User: Which surface of the target does this minibinder cover? The target is an HTH araC/xylS-type domain-containing protein from Alphaproteobacteria.

Target sequence: MVAYNFQAQFAPDVESGRKRQTIRRDGKRRHARPGEAVQLYTGMRTKGCRQLGTGICTTSTYCAIREDGITLGNHPKVNIAEFARADGFRDFDHMKQWFRETHGLPFTGRLIAWEPQSS

Starting binder: QRLARLTPEQQRQWQQFMAMYQQLIDENPEFFGGDDFDDIDFVFDDDNGDDFYAEMMAFLQELEELVKKKKKKKKQ

Co-folded model of the target and the binder:
Amino acid sequence: MVAYNFQAQFAPDVESGRKRQTIRRDGKRRHARPGEAVQLYTGMRTKGCRQLGTGICTTSTYCAIREDGITLGNHPKVNIAEFARADGFRDFDHMKQWFRETHGLPFTGRLIAWEPQSS
Amino acid sequence: QRLARLTPEQQRQWQQFMAMYQQLIDENPEFFGGDDFDDIDFVFDDDNGDDFYAEMMAFLQELEELVKKKKKKKKQ
């Protein structure tokens, strides 16, 4: 089981089910694996902590974000505009600028995707 | 259906953990908050019930100790 926190700007899209993925750095703790339960939160380190939903991980794969594009796993071709929108951005320029400011480019990490659980 | 969901007991344990975690935040607002970031992850193995609860309690114990250290530094 892995619990992910989301910035307030992404929370509405996560809660509605429009955003079903996140891109995270690799760190000391492992990421969710396919078939694993995920818990989705916003404000986890504040009094405003709120659960956005739950899901079952469907994808956990390498992700690189570069000035010129995106790589997923070993597949170099990605519909970049659709991918950026699926991740909660207007387009790739918006996504690229956010990643540049937040983590620096090139960024390497992991794409985690889930199927939302309906109540 | 095959479920990858937490068991009912694991869900109760997770809710207990989140309640205890939230209480620690509520009691120590000066050491939490201010960071709106996507990099807080809780990872607990749910394929062994004994390890699942033990990992959550160990995480809370570590976090409580860090808060105590920060409070001592603030008073100095």

Expert: It covers the target's N-terminal strand, from Met1 to Asn5, and the loops on either side. The binder's own short strand pairs with that strand, while its first helix lies across target Tyr41, Met44, Arg45 and Thr46. All structures and binding outcomes here come from computer predictions, not measurements.

User: With the starting binder as the working design, what does the mutation I40V do?

Expert: Computed binding goes up, and this candidate becomes the working design. In the binder's strand, Ile40 leans on target Arg45, whereas Val40 sits against target Val2, Tyr4, Arg29 and His31, with a backbone hydrogen bond to Arg29. The smaller side chain may let the strand settle differently.

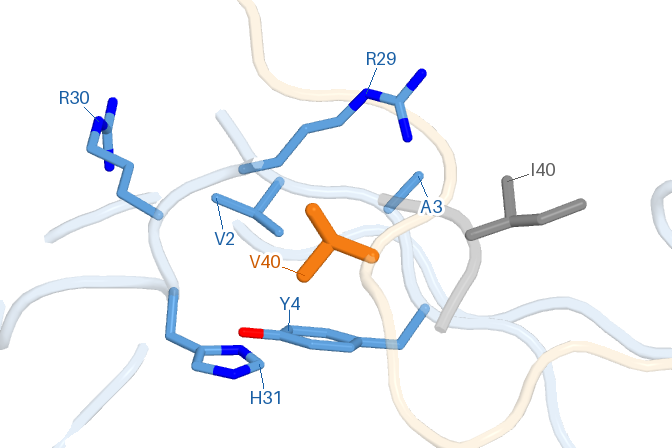
I40V near target Val2, Tyr4, Arg29 and His31, with the old side chain gray, the new one orange and target residues blue. Only one of the repeated predictions is pictured each time, with dashes for its possible hydrogen bonds; the discussion ignores those that don't recur across predictions.

User: What about A4W+F52I?

Expert: The pair is predicted to be very harmful. Trp4, in the binder's opening loop, reaches target Ile56 and Gln117, but Ile52 in its second helix loses the phenylalanine's contact with target Met1. Either mutation could be responsible.

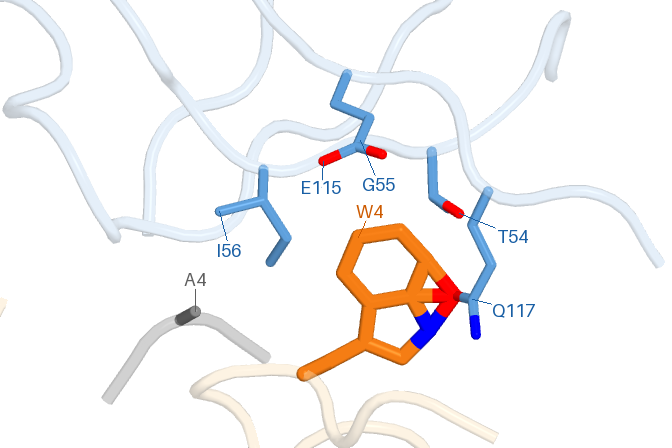
A4W beside target Ile56 and Gln117.

User: And D41Q?

Expert: It underperforms in silico. In the working design's strand, Asp41 pairs with the backbone of target Ala3, touches Met44 and forms a salt bridge with Arg45. Gln41 only grazes the target, apparently leaving those losses uncompensated.

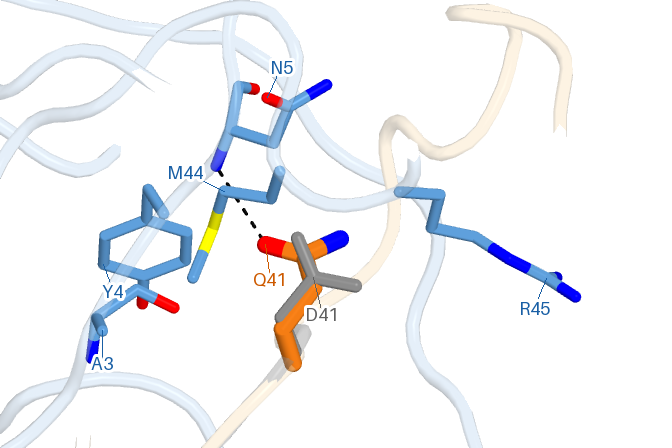
D41Q with target Ala3, Met44 and Arg45.

User: How does F37E+V43T+D45E+L66E fare?

Expert: It is predicted to be beneficial, and all four mutations are carried forward. In the loop before the binder's strand, Glu37 adds a salt bridge to target Arg24, which phenylalanine cannot make, and a hydrogen bond to the Gln7 backbone. Binder Thr43 gains a hydrogen bond to the backbone of target Arg30. The longer binder Glu45 pairs with target Arg33 as well as Arg30, while helical position 66 stays off the interface. Acids suit these arginines, though no mutation can be credited alone.

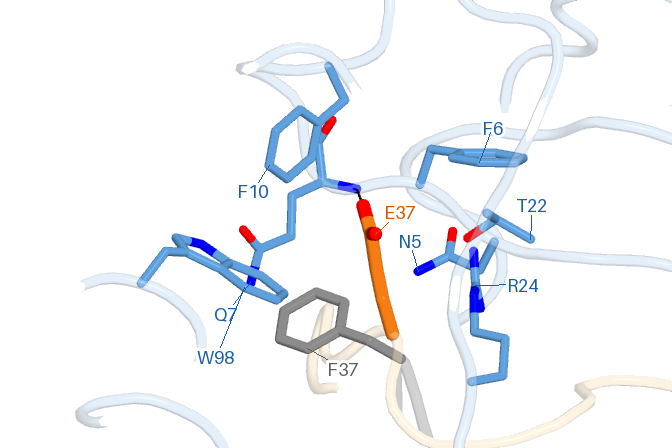
F37E among target Phe6, Gln7, Phe10 and Arg24.

User: What happens with G33A+D36M?

Expert: Computed binding goes down sharply. Binder loop residues Gly33 and Asp36 both hold target Arg45, through backbone hydrogen bonds and the aspartate's salt bridge. Alanine and methionine lose these bonds, which probably loosens the loop.

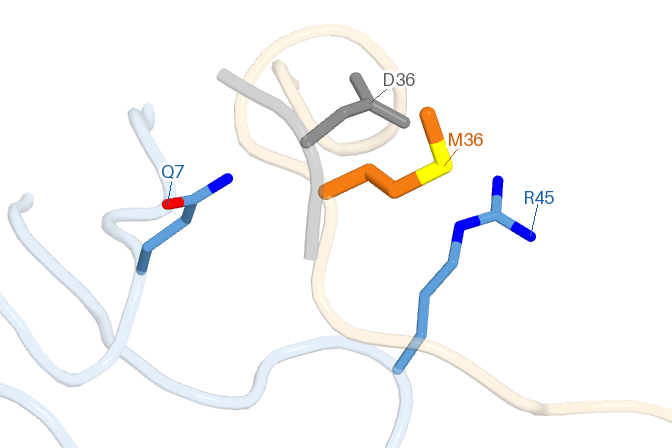
D36M near target Gln7 and Arg45.

User: And with R5Q+F32E+F52K+F59Q?

Expert: This candidate underperforms badly in silico. In the binder's loops, Gln5 loses the arginine's hydrogen bond to target Gln117, and Glu32 gives up a faint contact with target Arg45. In its second helix, Lys52 loses hold of target Met1. A new hydrogen bond from binder Gln59 to target Arg29 seems insufficient compensation.

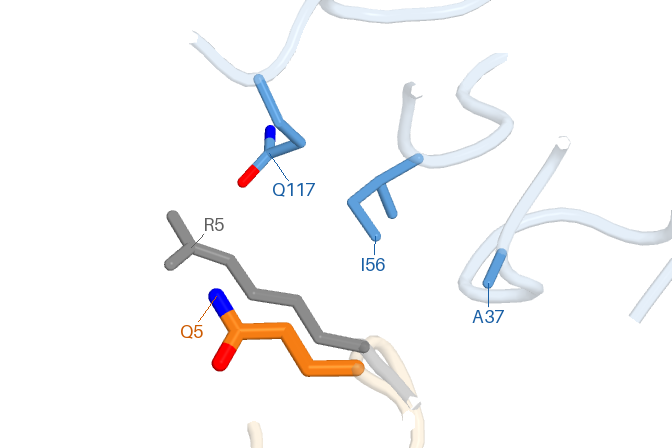
R5Q with target Ala37, Ile56 and Gln117.

User: What does D41Q do in the current working design?

Expert: Here it is predicted to be neutral, and it is not kept. Binder Asp41's contacts with target Ala3, Asn5, Met44 and Arg45 disappear, but Gln41 now lies against target Val2 and Tyr4 and hydrogen-bonds to His31 and the Arg30 backbone. These new partners plausibly offset the lost salt bridge.

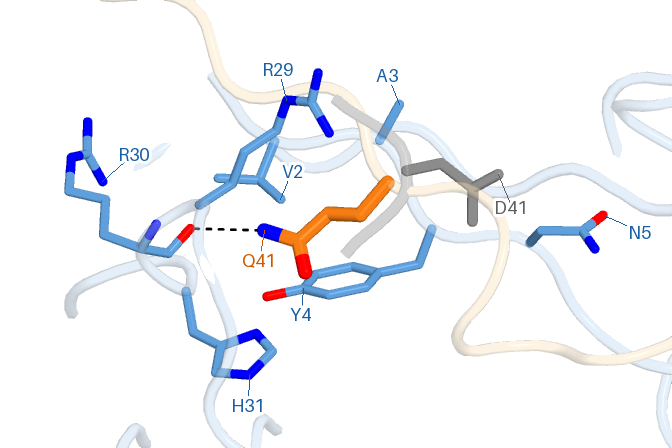
D41Q among target Val2, Tyr4, Arg30 and His31.

User: How about L6F+D38K?

Expert: It is predicted to be strongly deleterious. In the binder's loops, Leu6 rests on target Met1 and Ala37, and Asp38 forms a salt bridge with target Arg25. The candidate cannot be placed reliably, so its contacts are unknown, although a lysine facing that arginine could be repelled.

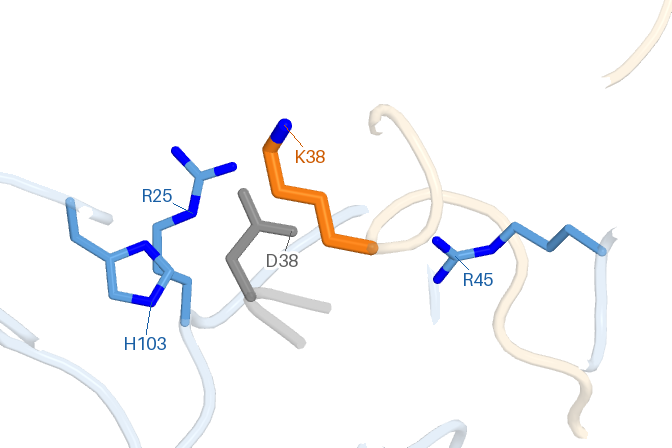
D38K overlaid on the working design's pose, near target Arg25 and His103.

User: What comes of R2H+G33Y+F42K+E45W?

Expert: Computed binding goes down steeply, and no dependable arrangement emerges. Binder Arg2 has no lasting contact, but Gly33 bonds to target Arg45, binder Phe42 lies on target Ala3 and Met44, and binder Glu45 pairs with target Arg30 and Arg33. Disturbing these together may leave too little to anchor the binder.

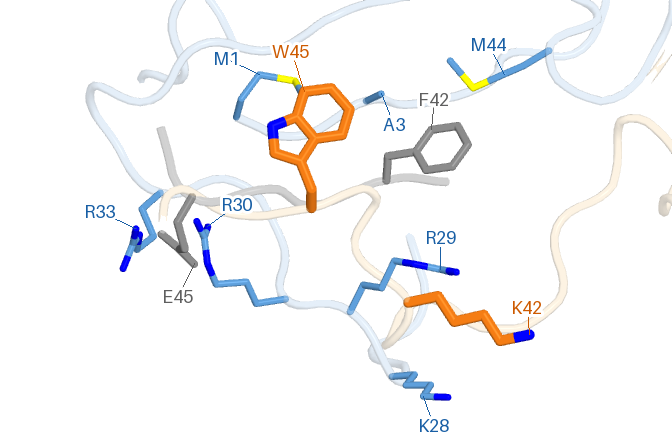
E45W and F42K overlaid on the working design's pose, with target Ala3, Arg30, Arg33 and Met44.

User: And F32L+D36N?

Expert: The pair is predicted to be harmful. Binder position 32 only brushes target Arg45 with either side chain, while Asn36 loses the aspartate's bonds to that arginine, and binder Gly33 loses its backbone bond too. Asparagine is close to aspartate in size, which suggests that the charge matters.

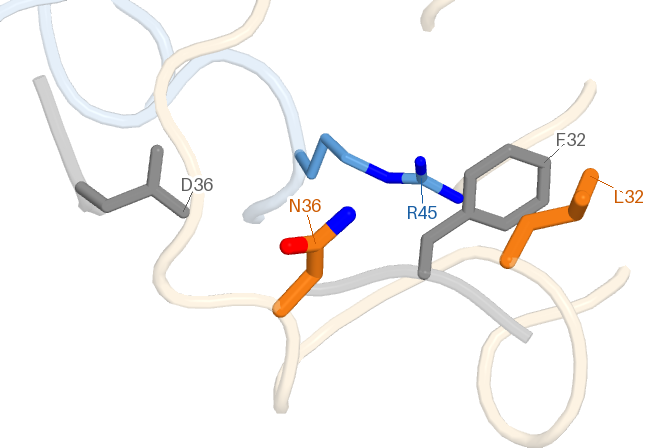
D36N and F32L around target Arg45.

User: What is the effect of G33A+E45R?

Expert: It underperforms by a wide margin in silico. Binder Ala33 again loses the glycine's backbone bond to target Arg45. Reversing the charge at binder position 45 removes the salt bridges to target Arg30 and Arg33, which probably repel the new arginine.

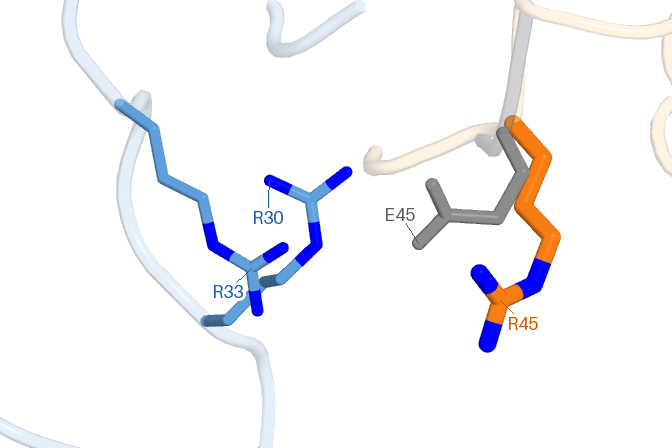
E45R with target Arg30 and Arg33.

User: How does A4W+G33E do?

Expert: Computed binding goes down. Binder Trp4 keeps the alanine's contact with target Ile56 and adds Gly35, but binder Glu33 loses the backbone bond to target Arg45. Glycine may permit a loop shape that other residues resist, though this pair does not separate the effects.

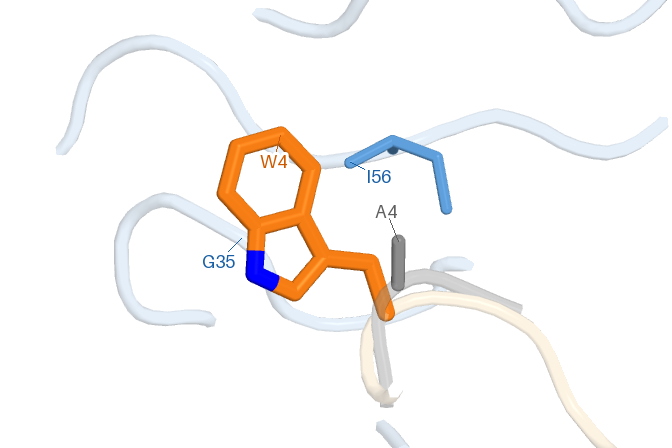
A4W beside target Gly35 and Ile56.

User: What about R2S?

Expert: It is predicted to be harmless but no improvement, so the working design stands. Neither arginine nor serine at this spot near the binder's N-terminus holds a lasting contact with the target.

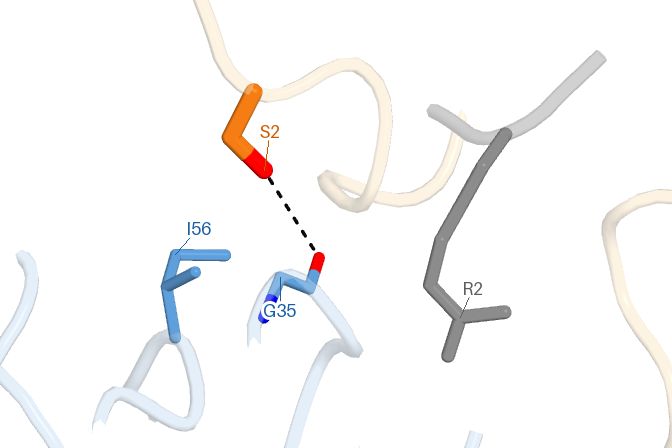
R2S shown with target Gly35 and Ile56.

User: And E37D+V40Y?

Expert: This candidate is predicted to be deleterious. Binder Asp37 keeps the charge but loses the salt bridge to target Arg24 and the contacts with Phe6, Gln7 and Phe10, perhaps because it is too short. Binder Tyr40 leaves the valine's site by target Val2 and Tyr4 for Asn5, Met44 and Arg45.

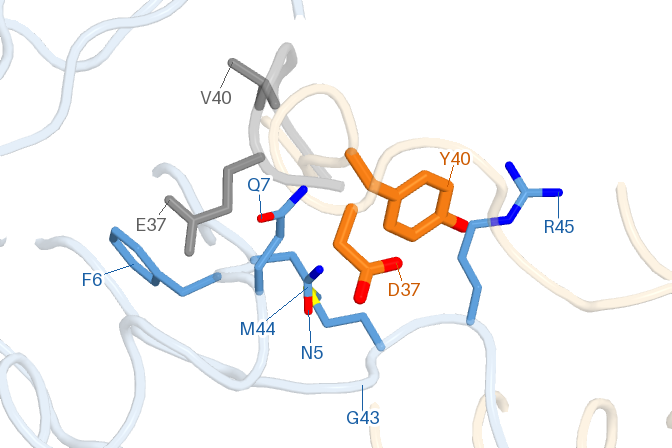
E37D and V40Y with target Asn5, Gln7, Met44 and Arg45.

User: What does G33K+D41P+F42Y+F52M give?

Expert: Computed binding goes far down. Binder Lys33 loses the backbone bond to target Arg45. Binder Pro41, lacking both a charge and an amide hydrogen, loses the salt bridge to that arginine and the bonds to target Ala3 and Asn5. Binder Tyr42 and Met52 preserve their predecessors' contacts, so the other two mutations look likelier causes.

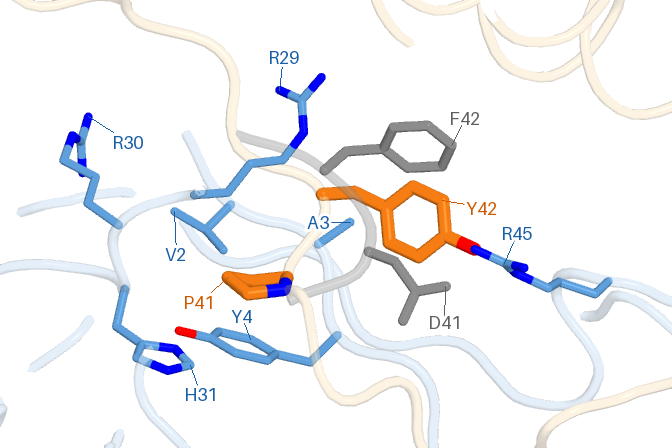
D41P and F42Y among target Ala3, Tyr4, Arg29, His31 and Arg45.

User: How about E37Y+V40Q?

Expert: It is predicted to be highly harmful. Binder Tyr37 merely skims target Asn5 and Gln7, without the glutamate's salt bridge to Arg24. Binder Gln40 trades the valine's contacts for target Asn5 and Arg45. The lost acid is a plausible cause, but both positions change together.

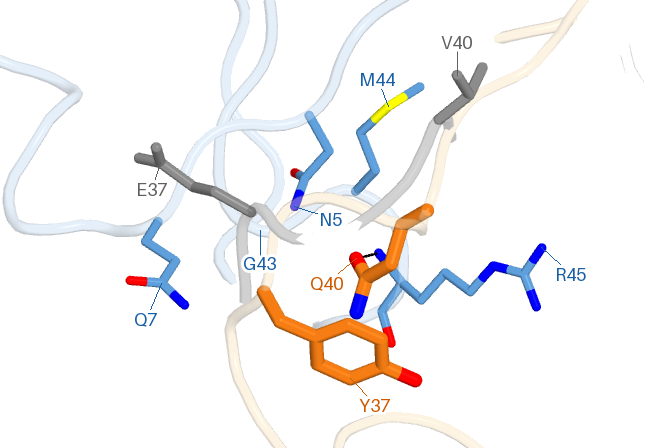
E37Y and V40Q near target Asn5, Gln7 and Arg45.

User: And D39Y?

Expert: It underperforms in silico. In the binder's strand, Tyr39 keeps the backbone bond to target Arg24 and adds contacts with Arg25, Asp26 and Gly27, while binder Ala4 slips off target Ile56. The contacts do not clearly explain the result, though losing a negative charge near arginines may contribute.

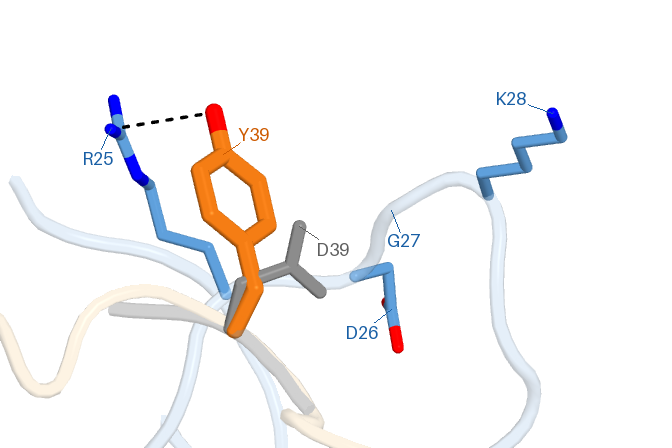
D39Y beside target Arg25, Asp26, Gly27 and Lys28.

User: What happens with I25V+D41Q?

Expert: It outperforms the working design in silico and replaces it. In the binder's first helix, Val25 touches target Arg45 and Thr46 as isoleucine does. Binder Gln41 again exchanges the salt bridge for hydrogen bonds to target His31 and the Arg30 backbone. Binder Gln22 gains a bond to target Thr46, and binder Phe32 settles against target Arg45. Since D41Q alone is neutral in the same background, I25V seems to supply the gain, either by itself or together with the glutamine.

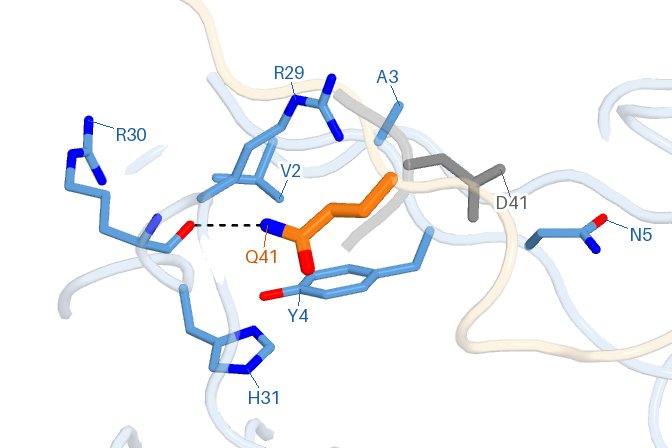
D41Q with target Val2, Tyr4, Arg29, Arg30 and His31.

User: Which design is best overall?

Expert: The one carrying I25V+F37E+I40V+D41Q+V43T+D45E+L66E, which far outperforms the starting binder in silico and has a confidently predicted interface.

Final binder: QRLARLTPEQQRQWQQFMAMYQQLVDENPEFFGGDDEDDVQFTFEDDNGDDFYAEMMAFLQELEEEVKKKKKKKKQ

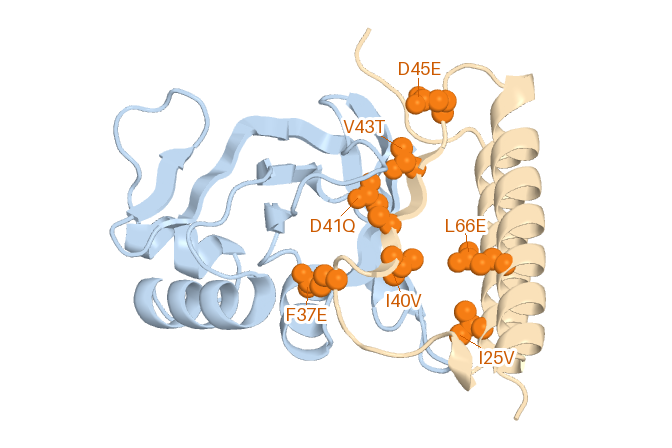
The final complex, with the target pale blue, the binder pale orange and side chains that differ from the start as orange spheres.

User: So what does this target want from a binder?

Expert: The predictions favor a strand that pairs with target Met1 and Ala3 through binder Phe42 and Phe44. Beside it, large hydrophobic and aromatic side chains at binder positions 14, 18, 21 and 52 cover target Met1, Tyr41 and Met44. Within the strand, the best design has a small valine at 40 and hydrogen-bonding residues at 41 and 43, although the effect of Gln41 depends on its background.

Around that core, they favor acids facing the target's arginines: binder Glu37 for target Arg24, and binder Glu45 for target Arg30 and Arg33. They also favor keeping the binder's aspartates at 36, 38 and 39, with Gly33 and a compact Val25 next to target Arg45.

They argue against removing or reversing those charges, shortening binder Glu37, replacing Gly33 or Phe52, and putting proline or lysine in the strand. Most of these warnings come from combined mutations, so the share of each position remains an inference.